The target was a TfoX N-terminal domain-containing protein from Pseudomonadota.

Target sequence: MAQPYLDNLTALLERTAPDLGEGDVVECRHFFSGAATYVNGRIFMSLTPVGLALKLSETRRDALMAAGGTALRYFPKGPVKTDYVVLPETLTDAVIATLIVESAAYARAQPLPTKKTKTKARSRSGS

Starting minibinder sequence: SVEDLFYRLLRQSEDSEGFYDLLYDLRRRGNRDARRLYEIMRRKFPFSFRFWERRFRERRRRQ

The two are predicted to dock like this:
């Protein structure tokens, strides 16, 4: 079987044609059993068995959750990815396109990850 | 256990690149659970696994 999530995510980007700006490098990559989209090496969107998820501001995530969106958890016993929201399945491609533009801008504005930010720092208070 | 390691690496990483970097490093250092998890990930997620394994090896050769 082909890798339908990567194909589907690529097709989503083609049909929504979001205006992500000139000079930015947008790429889709394999992501466990699904696919994810990166802007300049920063992950901001994923399409996996749990749905289409976008990295967005807290205000936008709260609004989407009120409209039927859900928290992102890729694996049942895994962590909640608090920066993301799984989109409601009722959204139109036009709305999804605007959210993709907003999400990419949000991700670009975040601090660049370092080696330590790609792995959580140990915390005494977290033990 | 292998399951505990899986979820620990998920919590310690931002994305699948970070996850696989940690896993491959632990495996190379001889961690028993990492060796087992490595084979499980190879079977369950072969495209993602091979993509990131290749990138991990390429980064080490540049050193």
């Amino acid at each position: 079987m082909a890798q339908p999530y990567l194909d589907n995510l690529t097709a989503l980007l083609e049909r929504t044609a979001p205006d992500l700006g000139e000079g930015d490098v947008v790429e889709c990559r394999h992501f466990f059993s699904g696919a994810a989209t990166y802007v300049n090496g920063r992950i901001f969107m994923s399409l996996t068995p749990v749905g289409l998820a976008l990295k967005l501001s807290e205000t936008r995530r709260d609004a989407l959750m009120a409209a039927g969106g859900t928290a992102l958890r890729y694996f049942p016993k895994g962590p909640v990815k608090t920066d993301y929201v799984v989109l409601p399945e009722t959204l139109t491609d036009a709305v999804i396109a605007t959210l993709i533009v907003e999400s990419a801008a949000y991700a670009r504005a975040q601090p660049l990850p370092t080696k330590k930010t790609k792995t959580k720092a140990r915390s005494r208070s977290g033990s | 256990s292998v399951e505990d390691l899986f979820y620990r690496l998920l919590r310690q990483s931002e994305d699948s690149e970070g996850f696989y970097d940690l896993l491959y490093d632990l495996r190379r250092r001889g961690n028993r659970d990492a060796r087992r998890l490595y084979e499980i990930m190879r079977r369950k997620f072969p495209f993602s696994f091979r993509f990131w394994e290749r990138r991990f090896r390429e980064r080490r050769r540049r050193q």

All structures and outcomes described here were computed, and none was confirmed by experiment.

## Variant 1: Y7F + F51D

In the starting binder, Y7 on helix 1 lay against target loop residues K77 and G78, while F51 on helix 4 rested on target R29. Y7F + F51D was predicted to improve binding greatly and became the best design so far.

F7 kept the tyrosine's contacts, and D51 touched target H30 instead of R29. Binder S48 gained contact with target H30 and F31, although binder W52 left R29. An acid may suit the surroundings of that arginine, but neither mutation can be credited alone.

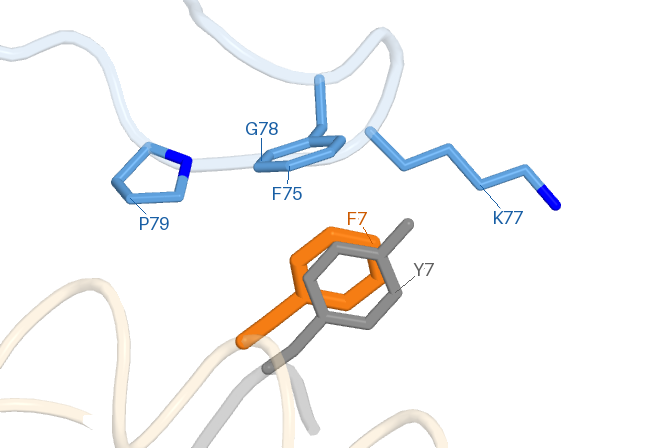
Y7F beside target F75, K77, G78 and P79, with the old side chain gray, the new one orange and target residues blue. Only one of the repeated predictions is pictured each time, with dashes for its possible hydrogen bonds; only those that persist from model to model count as bonds in the text.

## Variant 2: F7Y + L22M

Binder F7 touched target K77 and G78, and L22 on helix 2 only grazed target T119. F7Y + L22M was predicted to be neutral and was not kept. The restored tyrosine touched the same residues, while M22 had no lasting target contact. The hydroxyl at position 7 thus seemed unimportant, hinting that F51D had supplied the earlier gain.

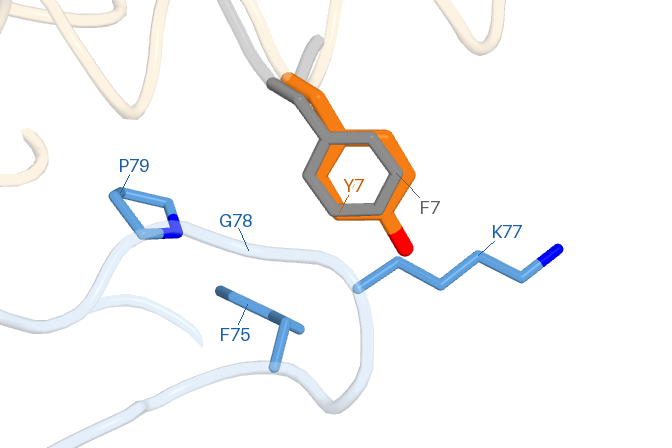
F7Y beside target F75, K77, G78 and P79.

## Variant 3: L10V

L10 on binder helix 1 nestled among target F32, F75 and P79 and made a backbone hydrogen bond to K81. L10V left predicted binding about the same, so leucine stayed. Valine no longer reached F32 but preserved the other hydrophobic contacts and the hydrogen bond, which apparently sufficed.

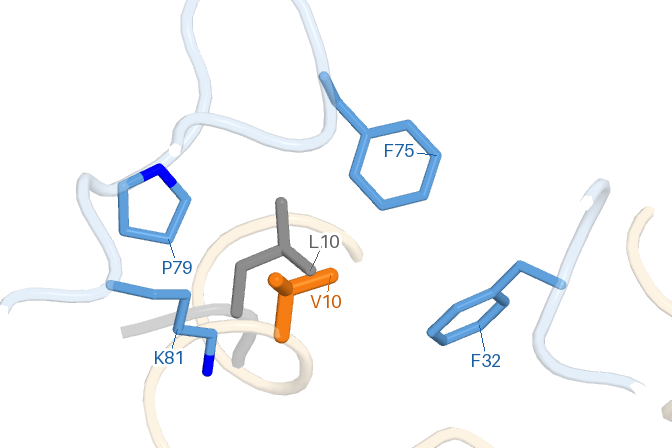
L10V among target F32, F75, P79 and K81.

## Variant 4: R11L + F45K

R11 on binder helix 1 leaned on target P79, and F45, in a binder loop, covered target F32, S33 and F75. R11L + F45K was strongly disfavored by the calculation and was discarded. The binder could not be placed reliably, leaving its new contacts unknown. Putting a charge against the target's phenylalanines was a plausible cause, though R11L may have contributed.

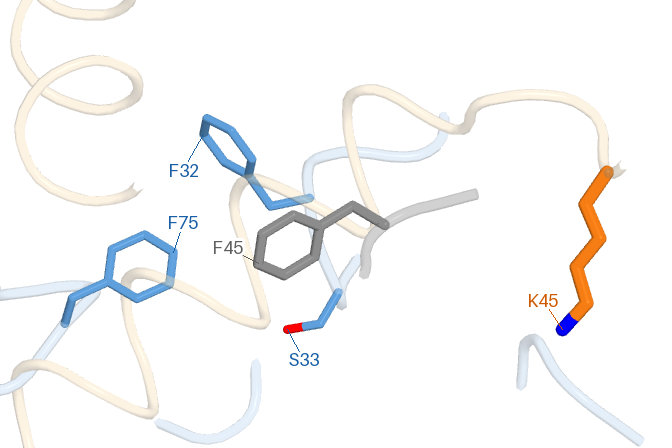
F45K laid onto the earlier design's pose, near target F32, S33 and F75.

## Variant 5: G18Q

G18 on binder helix 2 had no persistent contact with the target. With G18Q, the modelled interface neither improved nor deteriorated, and glycine was retained. Glutamine found no steady partner either, suggesting that the added side chain had little to offer here.

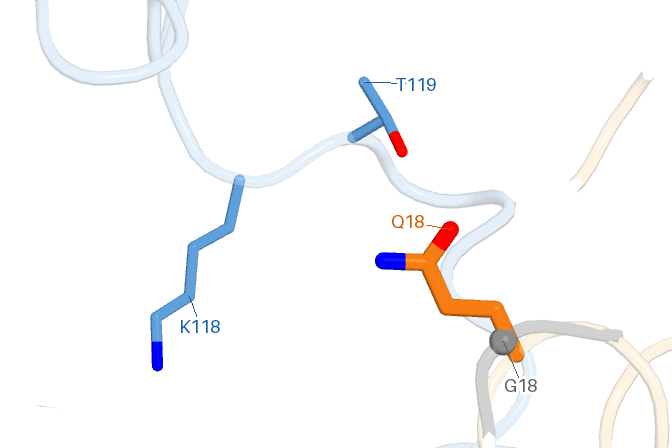
G18Q with target K118 and T119.

## Variant 6: F45E + S48D

Binder F45 lay over target F32, S33 and F75. S48 on helix 4 touched target H30, F31 and F32 and formed a hydrogen bond to the F32 backbone. F45E + S48D was predicted to impair binding severely and was dropped.

No trustworthy arrangement of the complex emerged. Carboxylates are costly to remove from water, so either could have been a poor match for this aromatic patch.

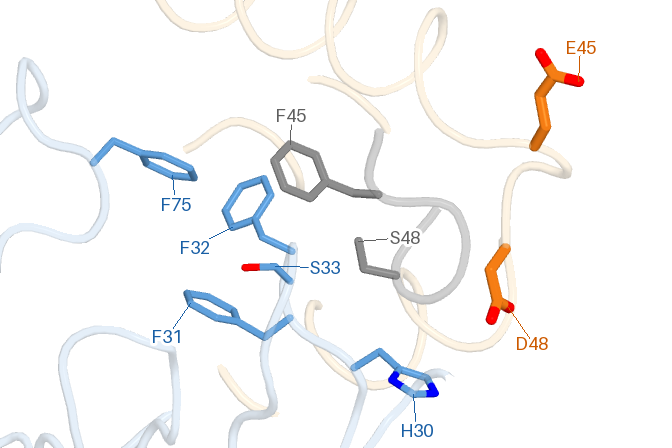
F45E + S48D laid onto the earlier design's pose, near target H30, F31, F32, S33 and F75.

## Variant 7: S16V

S16, at the start of binder helix 2, sat against target F31 and F32. S16V was expected to hurt binding and was not adopted. Valine touched both rings too, but neighboring binder D15 lost its contact with F31. The branched side chain may have been too bulky for this spot, despite the hydrophobic surroundings.

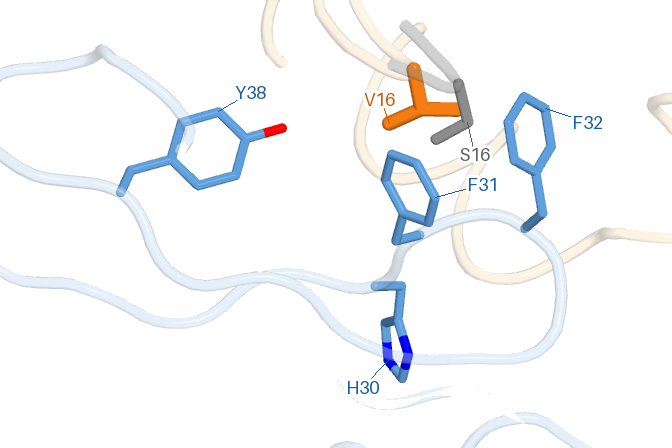
S16V beside target H30, F31, F32 and Y38.

## Variant 8: L10M + F45Y

Binder L10 and F45 shared target F32 and F75, with L10 also meeting P79 and K81, and F45 meeting S33. The calculation treated L10M + F45Y as neutral, and neither mutation was carried forward.

The binder shifted on the target. M10 additionally reached target Y74, while Y45 held F32 and S33 but left F75. Preserving a flexible hydrophobic chain at 10 and a ring at 45 probably made the pair tolerable.

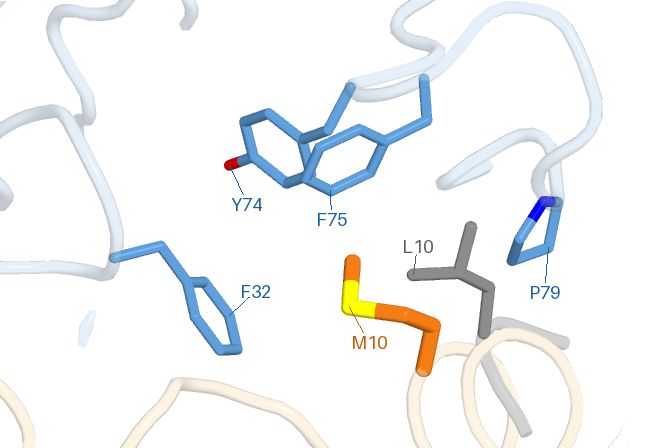
L10M among target F32, Y74, F75 and P79.

## Variant 9: R11S + S48V

Binder R11 touched target P79, while S48 lay along target H30 to F32, hydrogen-bonded to the F32 backbone. The modelled interface deteriorated sharply with R11S + S48V, and the pair was rejected.

S11 still touched P79 and V48 kept the serine's neighbors, but the hydrogen bond disappeared. Valine has no hydroxyl to satisfy a backbone polar group, a likely explanation, although the effect of R11S was not separated out.

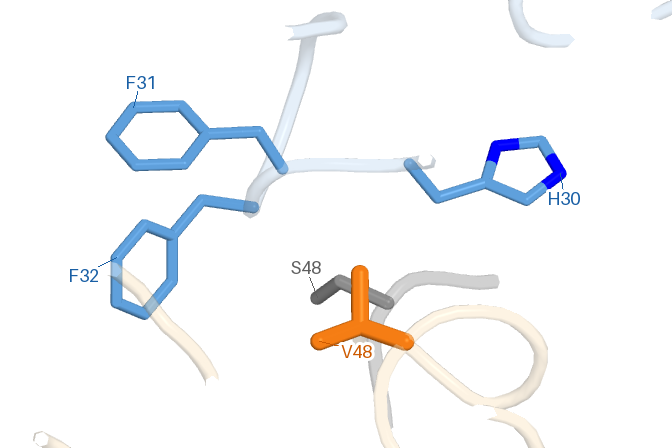
S48V beside target H30, F31 and F32.

## Variant 10: F47E

F47 on binder helix 4 rested against target A2 and H30. F47E was predicted to be beneficial and joined Y7F + F51D in the best design so far.

E47 touched only H30. Farther along the helix, binder R55 formed a salt bridge with target E27, while binder S48 stopped pressing on F32 but kept its hydrogen bond. Glutamate may fit the polar strand bearing target R29 and H30 better than a phenyl ring does. Whether the new salt bridge mattered was unclear.

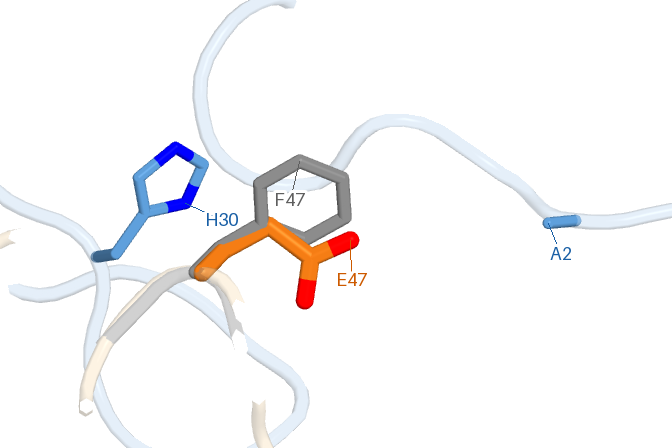
F47E beside target A2 and H30.

## Variant 11: E17K + E47D

E17 on binder helix 2 formed a salt bridge with target R29, and the newly installed E47 touched target H30. E17K + E47D was predicted to impair binding, so both glutamates stayed.

K17 had no stable target contact, whereas D47 retained H30 and added a hydrogen bond to the backbone of target A2. Reversing the charge beside R29 seemed the likelier cause, though the mutations were only tested together.

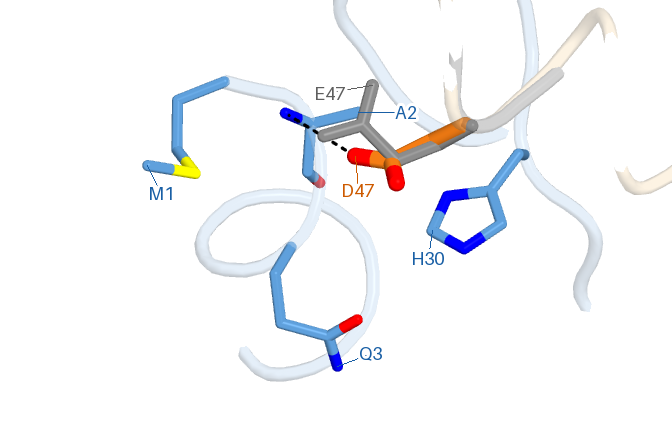
E47D with target M1, A2, Q3 and H30.

## Variant 12: L10V

L10V was tried again, now with E47 present. Binder L10 still contacted target F32, F75 and P79, with its backbone hydrogen bond to K81. The mutation was again predicted to be neutral and was left out.

Valine gave up F32, as before. The salt bridge between binder R55 and target E27 also vanished without evident cost, arguing against it as the source of the gain from F47E.

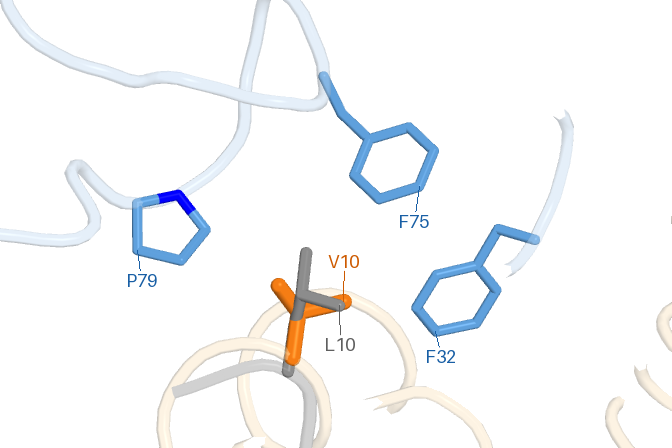
L10V among target F32, F75 and P79.

## Variant 13: F6L + Q12E

On binder helix 1, F6 touched target F75, and Q12 had no regular partner on the target. F6L + Q12E was expected neither to help nor to hurt, and the best design so far stood. L6 maintained the F75 contact, and E12 remained unengaged. An aliphatic side chain apparently could stand in for the ring at position 6.

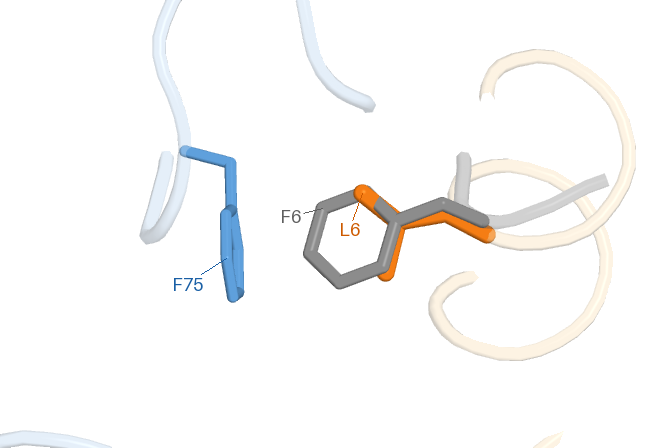
F6L beside target F75.

## Variant 14: S16L

S16L replaced the small binder serine that lay against target F31 and F32. It was predicted to be highly deleterious and was set aside.

Leucine still touched both rings, but the binder moved. Its D15 lost both the contact with target F31 and a hydrogen bond to target Y38. Serine, valine and leucine fared progressively worse, suggesting that position 16 had little room and that extra bulk displaced the adjacent loop.

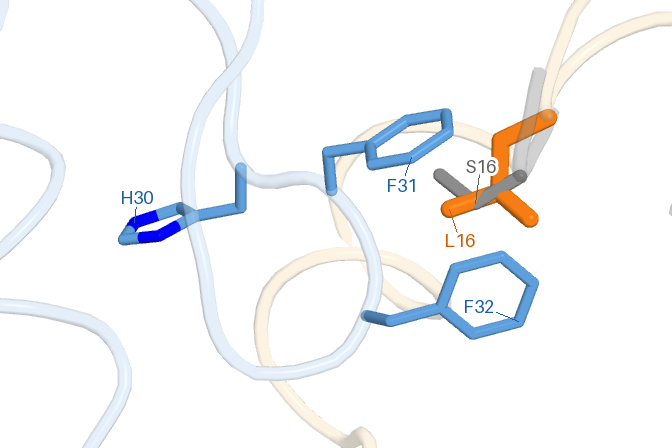
S16L beside target H30, F31 and F32.

## Variant 15: F6W + E47P

Binder F6 met target F75, and E47 met target H30. The calculation heavily disfavored F6W + E47P, which was not retained.

Both new residues kept those partners, but binder M41 lost target F32, and binder F45 lost F32 and S33. Proline may have distorted helix 4 and the preceding loop, or the larger tryptophan may have pushed that region away. The pair could not distinguish these possibilities.

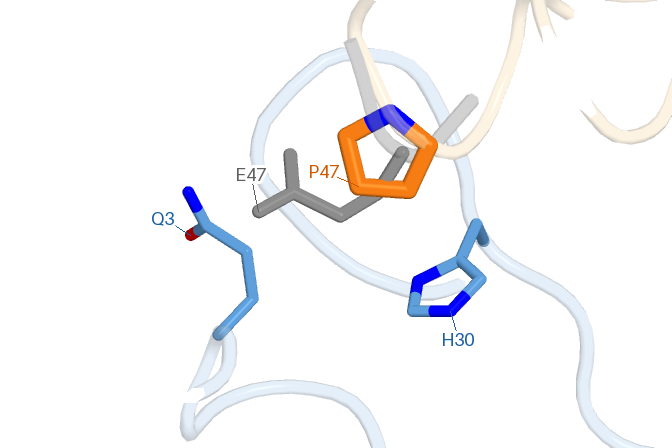
E47P with target Q3 and H30.

## Variant 16: L10Y

L10Y put an aromatic ring where the binder's leucine touched target F32, F75 and P79 and made a backbone hydrogen bond to K81. The modelled interface deteriorated, and leucine remained.

Tyrosine kept the hydrophobic partners and also lay against target Y74 and K81, but the hydrogen bond was gone. Valine and methionine had both preserved it, so the rigid ring probably disturbed the backbone's fit despite touching more of the target.

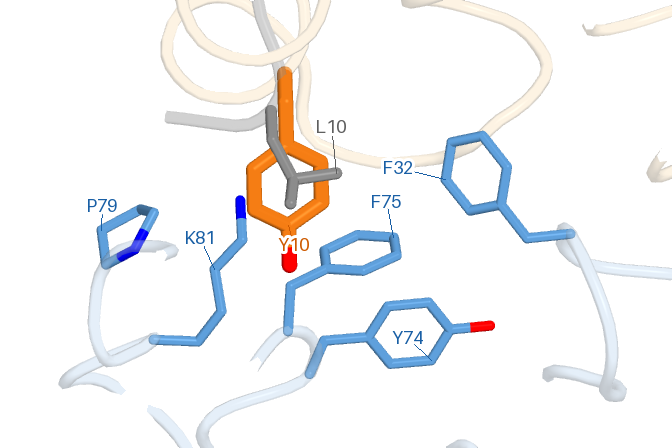
L10Y among target F32, Y74, F75, P79 and K81.

## Variant 17: F45V

F45V shrank the binder loop residue that spanned target F32, S33 and F75. The mutation was predicted to impair binding and was not kept.

Valine touched F32 and S33 but fell short of F75. Neutral variants had also lost that contact, so its absence alone did not explain the result. More likely, a broad ring covered the target loop better than a small branched side chain could.

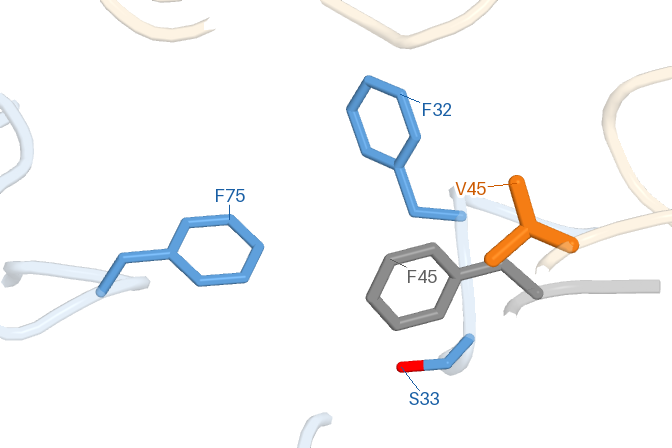
F45V beside target F32, S33 and F75.

## Variant 18: E14W

E14, in the loop after binder helix 1, formed a salt bridge with target K55 and touched P113. E14W made little difference to predicted binding, and glutamate was retained.

The binder shifted, and tryptophan lay along target P113, K116, T117 and K118. These contacts may have offset the lost salt bridge, or the bridge may have contributed little to begin with.

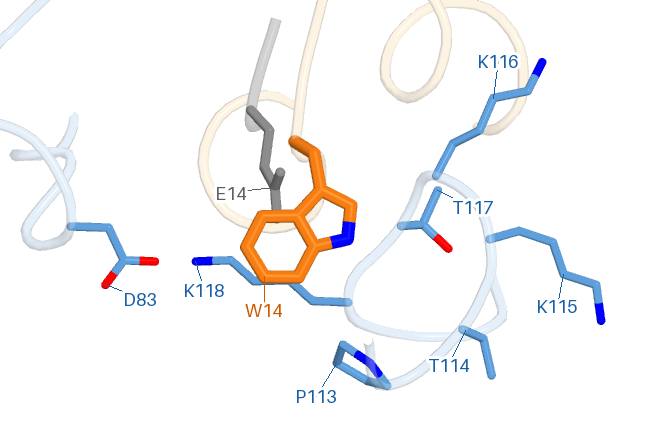
E14W with target D83 and the stretch from P113 to K118.

## The resulting design

The best design overall was variant 10, carrying Y7F + F47E + F51D, and it was predicted to bind far better than the starting design.

Final sequence: SVEDLFFRLLRQSEDSEGFYDLLYDLRRRGNRDARRLYEIMRRKFPESFRDWERRFRERRRRQ

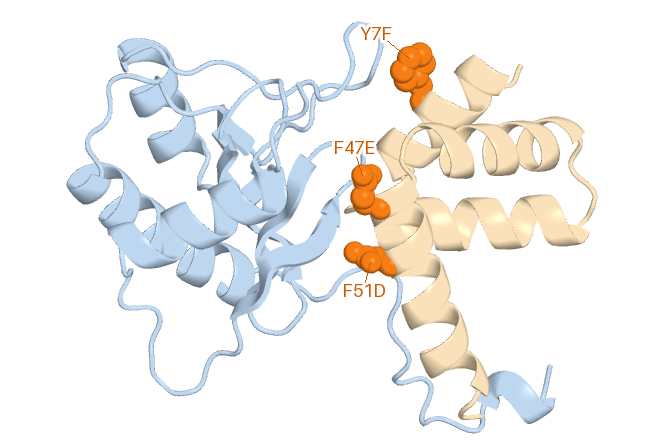
The final complex, with the target pale blue, the binder pale orange and the side chains changed by Y7F + F47E + F51D as orange spheres.

## What the target wants from a binder

The predictions favored hydrophobic cover for target F32, F75 and P79, supplied by binder F6, L10, F19, Y20, M41 and F45. Position 45 did best with an aromatic ring. Position 10 accepted leucine, valine or, alongside F45Y, methionine, all of which preserved the backbone hydrogen bond to target K81.

Close to target F31 and F32, the calculation preferred serine at binder positions 16 and 48, apparently for its small size at 16 and its hydrogen bond at 48. Around target R29 and H30, it favored designs with acidic residues at binder positions 17, 47 and 51. Binder positions 7, 12, 14, 18 and 22 tolerated the mutations tried.

The predictions argued against bulk at binder position 16, tyrosine at 10 and valine at 45. With less certainty, because the mutations came in pairs, they also argued against a charge at 45, replacing serine at 48, lysine at 17, and tryptophan at 6 combined with proline at 47.